The binder covered a patch of helices and connecting loops on the bacterial Holliday junction ATP-dependent DNA helicase RuvB. This surface was rich in aspartate and glutamate, with valine, proline and tyrosine side chains offering nonpolar footholds among the charges.

Target sequence: MLAIEIEKNGASEIAKRSRGTPRIANRLLKRVRDFAEVKYGGIITEKVAFDALNILEVDKTGLDNIDRDLLLSIINKFAGGPVGLDTLAVSIGEDPGTIEDVYEPYLIELGYIQRTPRGRVITELGKNHFKLTDIK

Starting binder, a 94-residue helical minibinder: SAEERELIELSARMLALLQQGPSEESQARFDALGARYIEVLERMAGRARDPEAREIARRMIDLLRYQRDRPGPMYRVVAALGRRQREFFELLNQ

Structure prediction before any mutation:
Amino acid sequence: MLAIEIEKNGASEIAKRSRGTPRIANRLLKRVRDFAEVKYGGIITEKVAFDALNILEVDKTGLDNIDRDLLLSIINKFAGGPVGLDTLAVSIGEDPGTIEDVYEPYLIELGYIQRTPRGRVITELGKNHFKLTDIK
Amino acid sequence: SAEERELIELSARMLALLQQGPSEESQARFDALGARYIEVLERMAGRARDPEAREIARRMIDLLRYQRDRPGPMYRVVAALGRRQREFFELLNQ
Repeated sequence: MLAIEIEKNGASEIAKRSRGTPRIANRLLKRVRDFAEVKYGGIITEKVAFDALNILEVDKTGLDNIDRDLLLSIINKFAGGPVGLDTLAVSIGEDPGTIEDVYEPYLIELGYIQRTPRGRVITELGKNHFKLTDIK
Repeated sequence: SAEERELIELSARMLALLQQGPSEESQARFDALGARYIEVLERMAGRARDPEAREIARRMIDLLRYQRDRPGPMYRVVAALGRRQREFFELLNQ
């Protein structure tokens, strides 16, 4: 059990951004808790969760801007893949080592991309993420 | 080895900082631990015969320098460092 209080609305916001996966929800909750302990006296309200996730540059699904650029590049520029690491890095203006070490493991864990012998491929789950967010 | 134990301790301290949350103080402590980590890692890599071990060490240094220069998802950086650290030790102990 976390050492801080969580209001119902704060828990709901974390759950929405976790996509219902307990491992993702737990990880997001730990990050939000750490922020709340520093800034807000340890109580996670909906506002605290929203502010913390925005400050950490995390969208409602736990993705930051580089995560989104990577996925959108695969979808829009490479027809869903396969696309090689170096090509993808040039496409989004990022270091290939950073993509491989920091971003790919997370996106693979979420099930949004897969590595194949020919490169990275978007999944249906990854494409569906943007169908919901494109309505915004 | 003593150097391996030092790297493990440094990475454990970095992880502990993540659990305390973001602040100017925690970032400064992370950068200091990272700089020490790089010093130890460079000595170990300088003695490594396996080119793959040297490449893994370079990747680990790049991770720490990226985080210092462009603060971002620190948790992911520490996780990536841990994975590369395990690979590095496995190559050294072959």

All structures and binding effects described here came from computation, not measurement. Each mutant was made from the best design so far, called the parent, and compared with it. Edits always refer to binder positions.

## Mutant 1: Y66W and R76A

I'd call Y66W with R76A a predicted loser for binding the target. In the parent, Tyr66 on helix 3 rested against target Thr98. Arg76 on helix 4 formed a salt bridge with target Asp67 and lay against Val102, Tyr103 and Tyr106, although it was also near the like charge of target Arg31.

The mutant could not be placed reliably on the target. Alanine would relieve the repulsion but surrender the bridge and most of the packing, while tryptophan would need extra room. Either edit could have been responsible, and neither was kept.

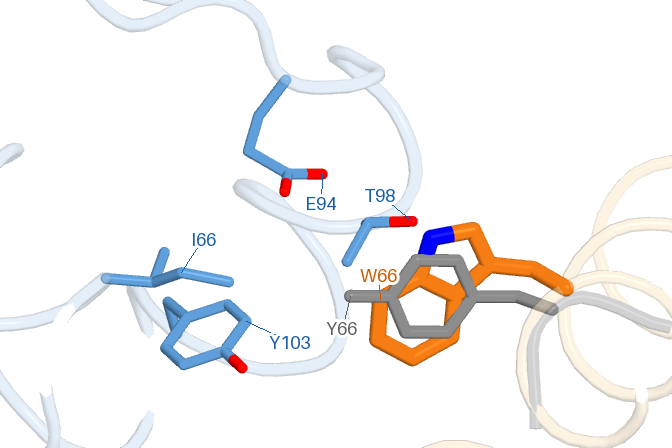
Y66W laid onto the parent's pose, with the old side chain gray, the new one orange, and target Ile66, Glu94, Thr98 and Tyr103 blue. Here and below, any dashes link polar atoms that lie close in one sampled model; the text counts only contacts that most of the models share.

## Mutant 2: A80V

Per the model, A80V probably lowered affinity for the target. Binder Ala80, on helix 4, sat against target Asp101, and with valine there no dependable binding arrangement emerged. An interface alanine often marks a place where two surfaces approach closely, so the branched side chain may simply not have fitted. The starting design remained the parent.

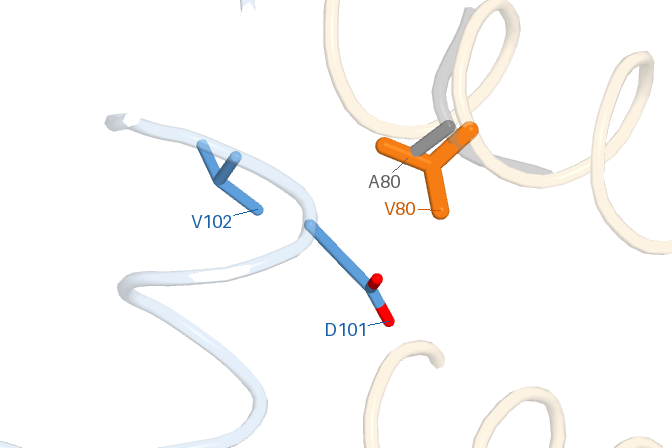
A80V laid onto the parent's pose, beside target Asp101 and Val102.

## Mutant 3: G21P and S26R

The predicted affinity class for G21P with S26R was "improved". Neither binder position, 21 in a loop or 26 on helix 2, held a steady contact with the target before or after. The binder did shift, however, bringing its Ile8 against target Tyr40 and its Tyr66 against target Glu94 and Asp95.

Proline may have stiffened the loop, and arginine added positive charge to a binder facing an acidic surface. Both are inferences, and the two contributions could not be separated. This mutant became the parent.

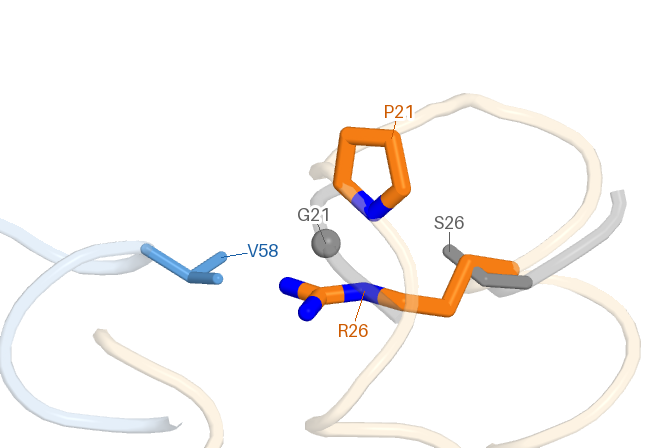
G21P and S26R near target Val58, with the old binder laid onto the new pose.

## Mutant 4: L18A

I'd call L18A a winner for predicted binding. Leu18, on binder helix 1, had leaned on target Ile55, whereas alanine made no lasting contact. The pose shifted, and binder Ile8 left target Tyr40 while binder Leu15 and Val78 left target Phe35.

Lost packing does not explain a gain, though the smaller side chain may have let the binder settle more favorably elsewhere. L18A was carried forward with G21P and S26R.

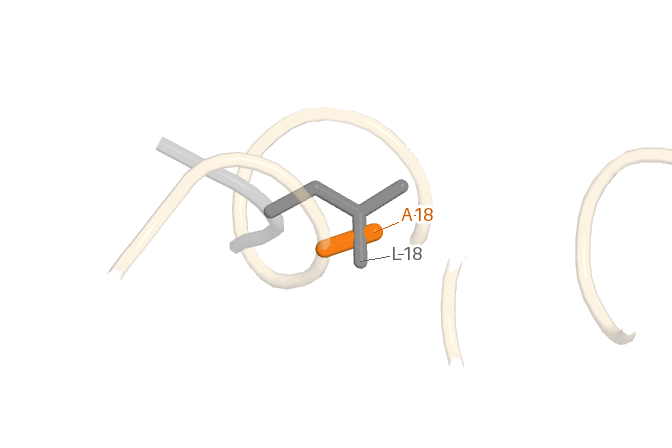
L18A with the old binder laid onto the new pose and no target residue near enough to draw.

## Mutant 5: A57V

Per the model, A57V probably left affinity about where it was. Position 57, on binder helix 3, had no steady target partner as either alanine or valine. The pose moved, but a modest increase in size away from the contacts apparently mattered little. The parent kept Ala57.

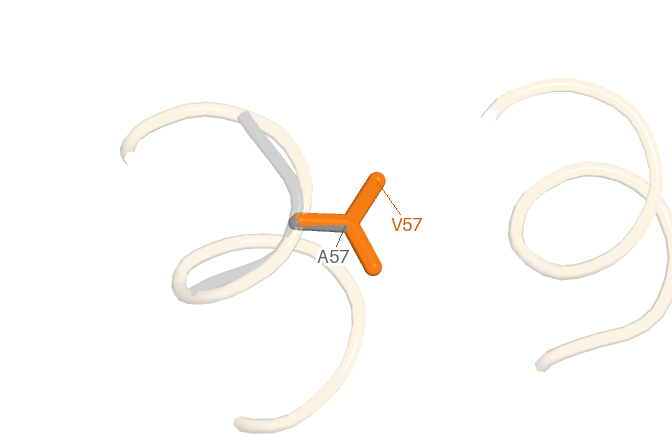
A57V with the old binder laid onto the new pose and no target residue within drawing range.

## Mutant 6: Q67F

For Q67F, the computed affinity class was "compromised". Gln67, on binder helix 3, only grazed target Thr98. Phenylalanine packed against both target Thr98 and Val102, but the binder shifted and its Arg70 lost a salt bridge to target Glu94. The new nonpolar contact seems not to have repaid that loss, which shows why an edit must be judged across the whole interface. It was dropped.

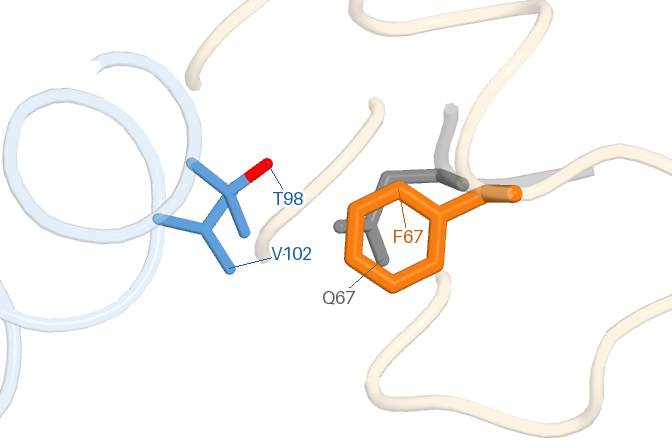
Q67F beside target Thr98 and Val102.

## Mutant 7: Y66H and V77K

I'd call Y66H with V77K a heavy loser for modelled binding. In this parent, Tyr66 hydrogen-bonded to target Glu94 and lay against Asp95 and Thr98, while binder Val77 on helix 4 met target Val102.

No trustworthy pose was found for the mutant. Lysine at 77 would push a charge into a nonpolar contact, and the shorter histidine might not reproduce tyrosine's hydrogen bond. The blame could not be divided, and both edits were discarded.

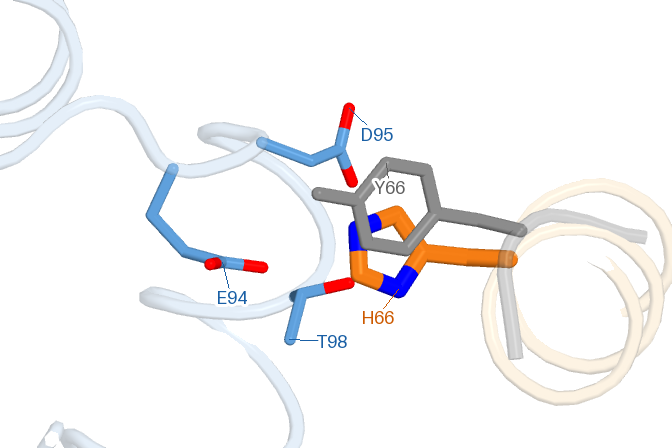
Y66H laid onto the parent's pose, with target Glu94, Asp95 and Thr98.

## Mutant 8: R59I

Per the model, R59I probably lowered affinity sharply. Arg59 reached from binder helix 3 to form a salt bridge with target Glu100. Isoleucine is short, branched and uncharged, so it has little to offer a carboxylate, and the mutant's placement became uncertain. Loss of the charge pair was the likely cause. The parent was unchanged.

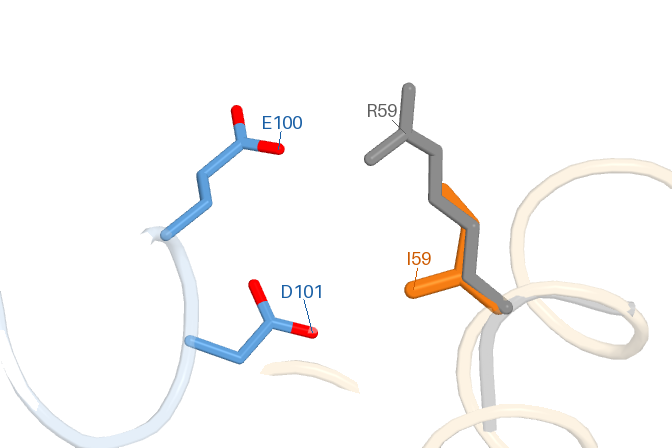
R59I laid onto the parent's pose, with target Glu100 and Asp101.

## Mutant 9: R70N and P73R

The predicted affinity class for R70N with P73R was "severely compromised". Both positions lay in the binder loop between helices 3 and 4, where Arg70 paired with target Glu94 and Pro73 rested on target Tyr103.

The mutant had no convincing docked position. Asparagine cannot make a salt bridge, and replacing proline removes both a compact packing surface and a restraint on the backbone. Either change may have hurt, even though the loop's net charge was preserved. Neither was retained.

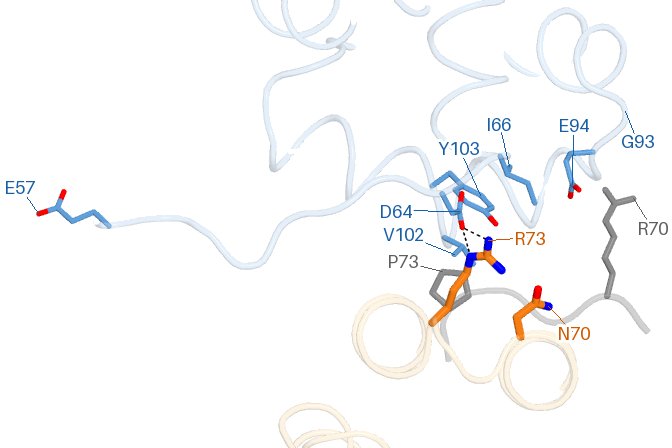
P73R and R70N among target Glu57, Asp64, Ile66, Gly93, Glu94, Val102 and Tyr103.

## Mutant 10: R76Y

I'd call R76Y a loser for predicted binding, by a wide margin. In this parent, Arg76 bridged to target Asp67, hydrogen-bonded to the backbone of target Gly62, and lay along Val102 and Tyr106. With tyrosine, the complex was no longer well defined. An aromatic ring can pack, but it probably could not replace the charged, hydrogen-bonding tip of arginine. Arg76 stayed.

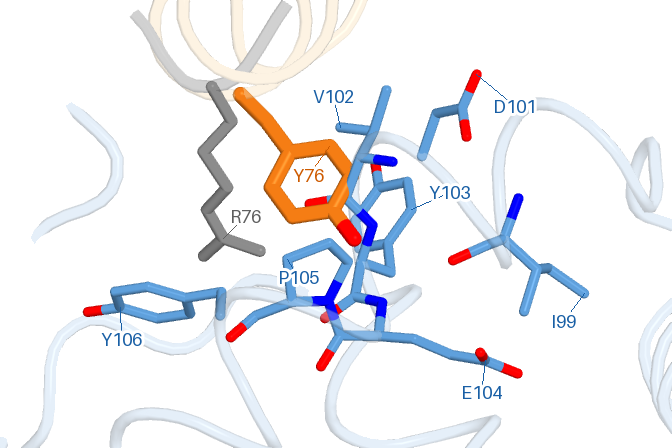
R76Y laid onto the parent's pose, with target Ile99, Asp101, Val102, Tyr103, Glu104, Pro105 and Tyr106.

## Mutant 11: R59N

Per the model, R59N probably cost a great deal of affinity. No reliable pose remained once binder Arg59, the partner of target Glu100, was replaced. Asparagine can donate hydrogen bonds, unlike isoleucine, but it is neutral and much shorter than arginine. Polarity alone therefore seemed insufficient here, and the edit was set aside.

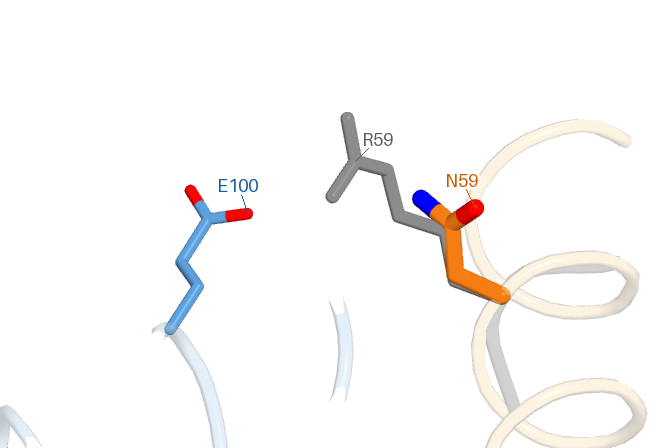
R59N laid onto the parent's pose, beside target Glu100.

## Mutant 12: Q67R and Y75W

For Q67R with Y75W, the modelled affinity class was "badly compromised". Binder Gln67 had only brushed target Thr98, and Tyr75 on binder helix 4 had no steady target contact, yet the mutant could not be positioned with any assurance.

The old contacts do not explain so large a loss. Both edits added bulk, as Q67F had, so crowding was one possibility. The parent stood.

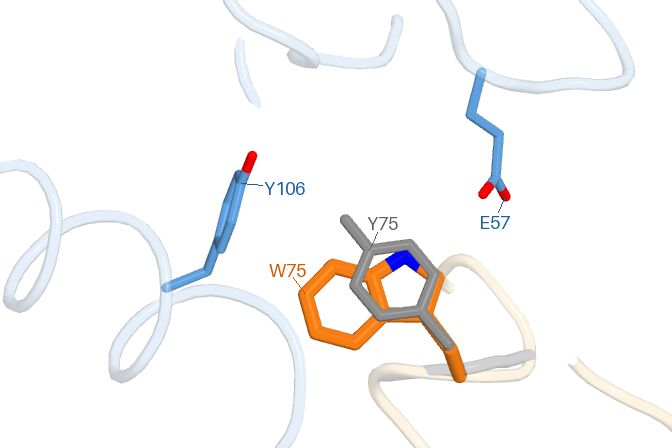
Y75W laid onto the parent's pose, with target Glu57 and Tyr106.

## Mutant 13: R76M

I'd call R76M a major loser for computed binding. Methionine resembles the flexible, nonpolar stem of arginine and might in principle have packed against target Val102 and Tyr106. It could not supply the salt bridge to target Asp67 or the hydrogen bond to Gly62, and no credible pose resulted. Together with R76Y, this suggested that the polar tip of binder Arg76 mattered. The edit was not kept.

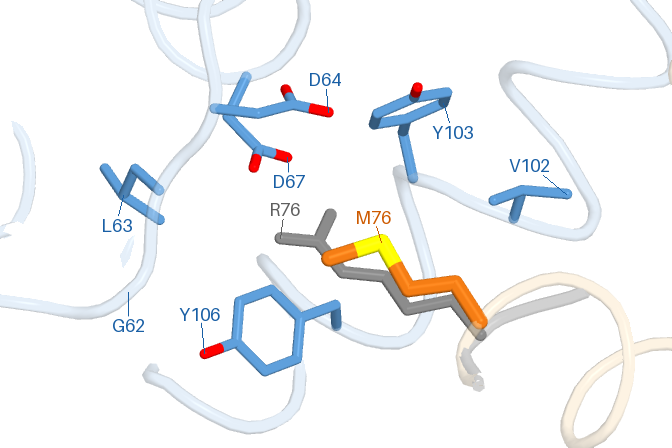
R76M laid onto the parent's pose, with target Gly62, Leu63, Asp64, Asp67, Val102, Tyr103 and Tyr106.

## Mutant 14: R59T

Per the model, R59T probably weakened binding greatly. Threonine's small, hydroxyl-bearing side chain had neither the length nor the charge that binder Arg59 used to engage target Glu100, and the binding mode was left unresolved. This agreed with the isoleucine and asparagine results. The parent retained its arginine.

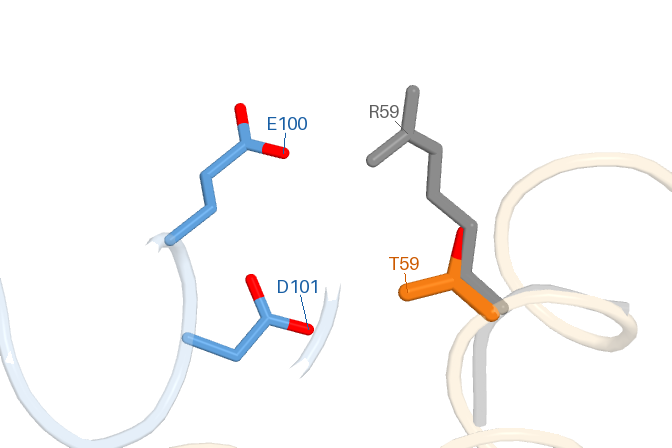
R59T laid onto the parent's pose, near target Glu100 and Asp101.

## Mutant 15: Y66R and P73I

The expected affinity class for Y66R with P73I was "compromised". In a shifted pose, binder Arg66 still lay against target Asp95 and now formed a salt bridge with it, but tyrosine's contacts with target Glu94 and Thr98 were gone. Where binder Pro73 had packed against target Tyr103, isoleucine only skimmed Asp64, Val102 and Tyr103.

A looser loop contact may have outweighed the new bridge, though neither edit was tested alone. Both were dropped.

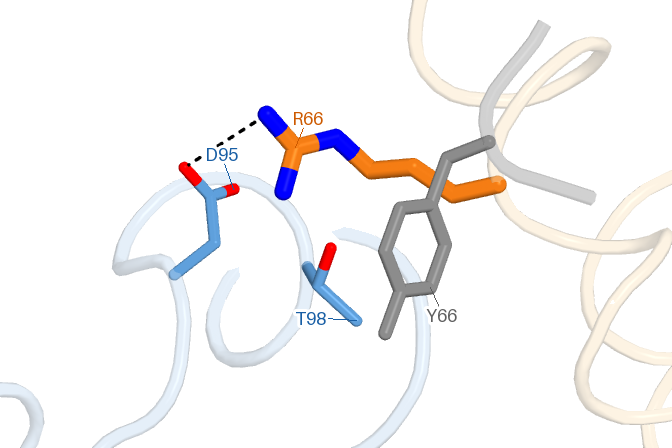
Y66R with target Asp95 and Thr98, the old binder laid onto the new pose.

## Mutant 16: R59Y and R84N

I'd call R59Y with R84N a big predicted loser for binding. Binder Arg59 had paired with target Glu100, and Arg84 on binder helix 4 with target Asp101. With both made neutral, no clear pose survived. The earlier edits at 59 suggested that losing this arginine could have sufficed, so the cost of R84N remained unknown. The parent carried on without either edit.

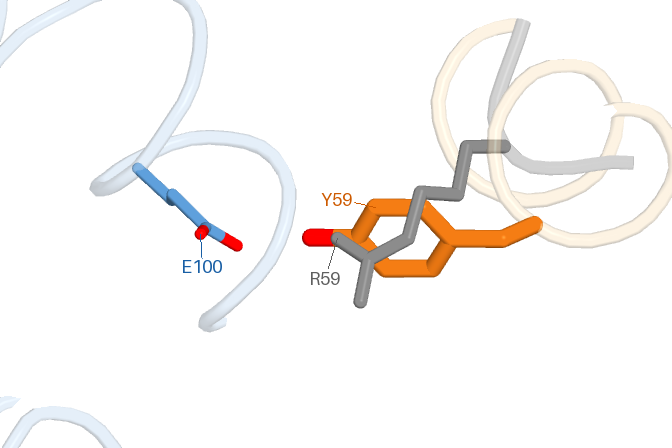
R59Y laid onto the parent's pose, beside target Glu100.

## Mutant 17: M74R

Per the model, M74R probably reduced affinity steeply. Met74, at the start of binder helix 4, made only glancing contact with target Glu57. Arginine might seem a natural partner for that glutamate, but the mutant could not be docked with confidence.

So slight a contact does not account for the result. Methionine may have supported the binder's own packing, which a charged group could disturb. Met74 was kept.

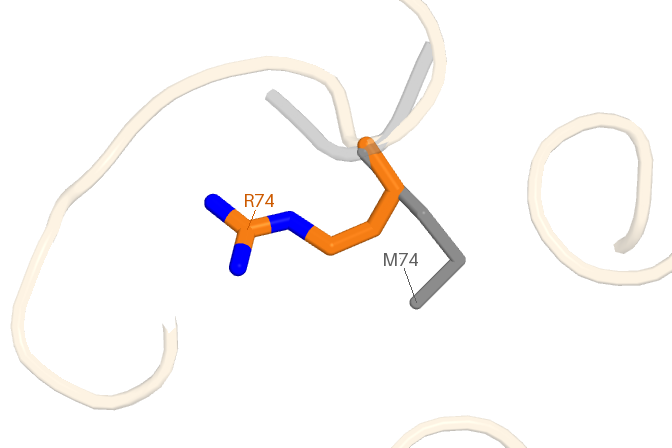
M74R laid onto the parent's pose, with no target residue close enough to show.

## Mutant 18: Y66K

The predicted affinity class for Y66K was "improved". Binder Lys66 gave up tyrosine's hydrogen bond to target Glu94 and its packing against Thr98, but stayed against target Asp95 and formed a salt bridge with it. As the pose shifted, binder Pro22 met target Asn54, binder Arg26 paired with target Glu57, and binder Met74 made a backbone hydrogen bond to that same glutamate.

A flexible cation plausibly suited this acidic loop, though the distant contacts may have shared in the gain. Arginine had made the same bridge in mutant 15, so that loss may have reflected P73I or a difference between the two cations. Y66K was carried forward.

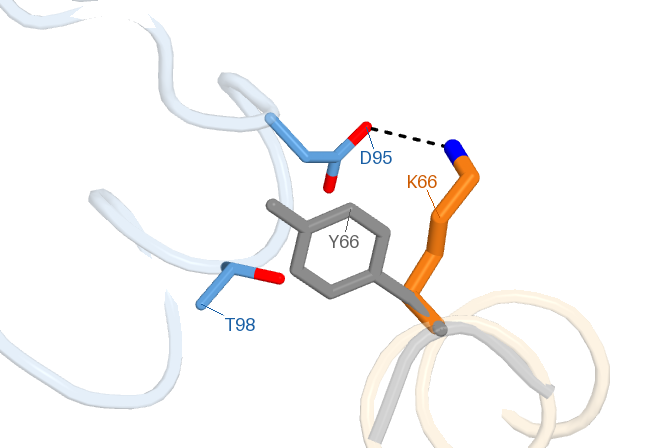
Y66K with target Asp95 and Thr98, the old binder laid onto the new pose.

## The resulting design

The best design overall was mutant 18, carrying L18A, G21P, S26R and Y66K. It was predicted to bind far better than the start, and its interface was modelled with confidence.

Final sequence: SAEERELIELSARMLALAQQPPSEERQARFDALGARYIEVLERMAGRARDPEAREIARRMIDLLRKQRDRPGPMYRVVAALGRRQREFFELLNQ

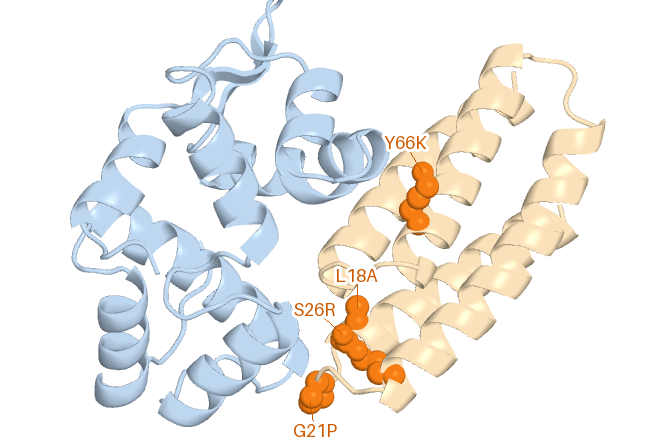
The whole final complex, with the target pale blue, the binder pale orange and the side chains that differ from the start as orange spheres.

## What this target wants

The predictions favored long, positively charged side chains placed opposite particular target carboxylates. The strongest evidence was for binder Arg59, facing target Glu100 and Asp101, and binder Arg76, bridging to target Asp67 while packing against Val102 and Tyr106. Every single replacement tried at either position was far worse. Lysine was favored over tyrosine at binder position 66, opposite target Asp95. Binder Arg26, Arg70 and Arg84 paired with target Glu57, Glu94 and Asp101 respectively, although none was edited alone.

Between the charges, the favored designs had compact nonpolar residues: binder Pro73 on target Tyr103, binder Val77 on target Val102 and binder Ala80 on target Asp101. Of these, only Ala80 was changed in isolation. Binder Arg83, never varied, held the backbone of target Asp101 and lay against Pro105. Farther out, the predictions preferred alanine to leucine at binder position 18, and Pro21 together with Arg26.

They disfavored neutral side chains at binder positions 59 and 76, added bulk at 67 or 80, and arginine in place of Met74. Extra packing or extra positive charge was no guarantee of better predicted binding, and the favored edits left the central salt bridges in place.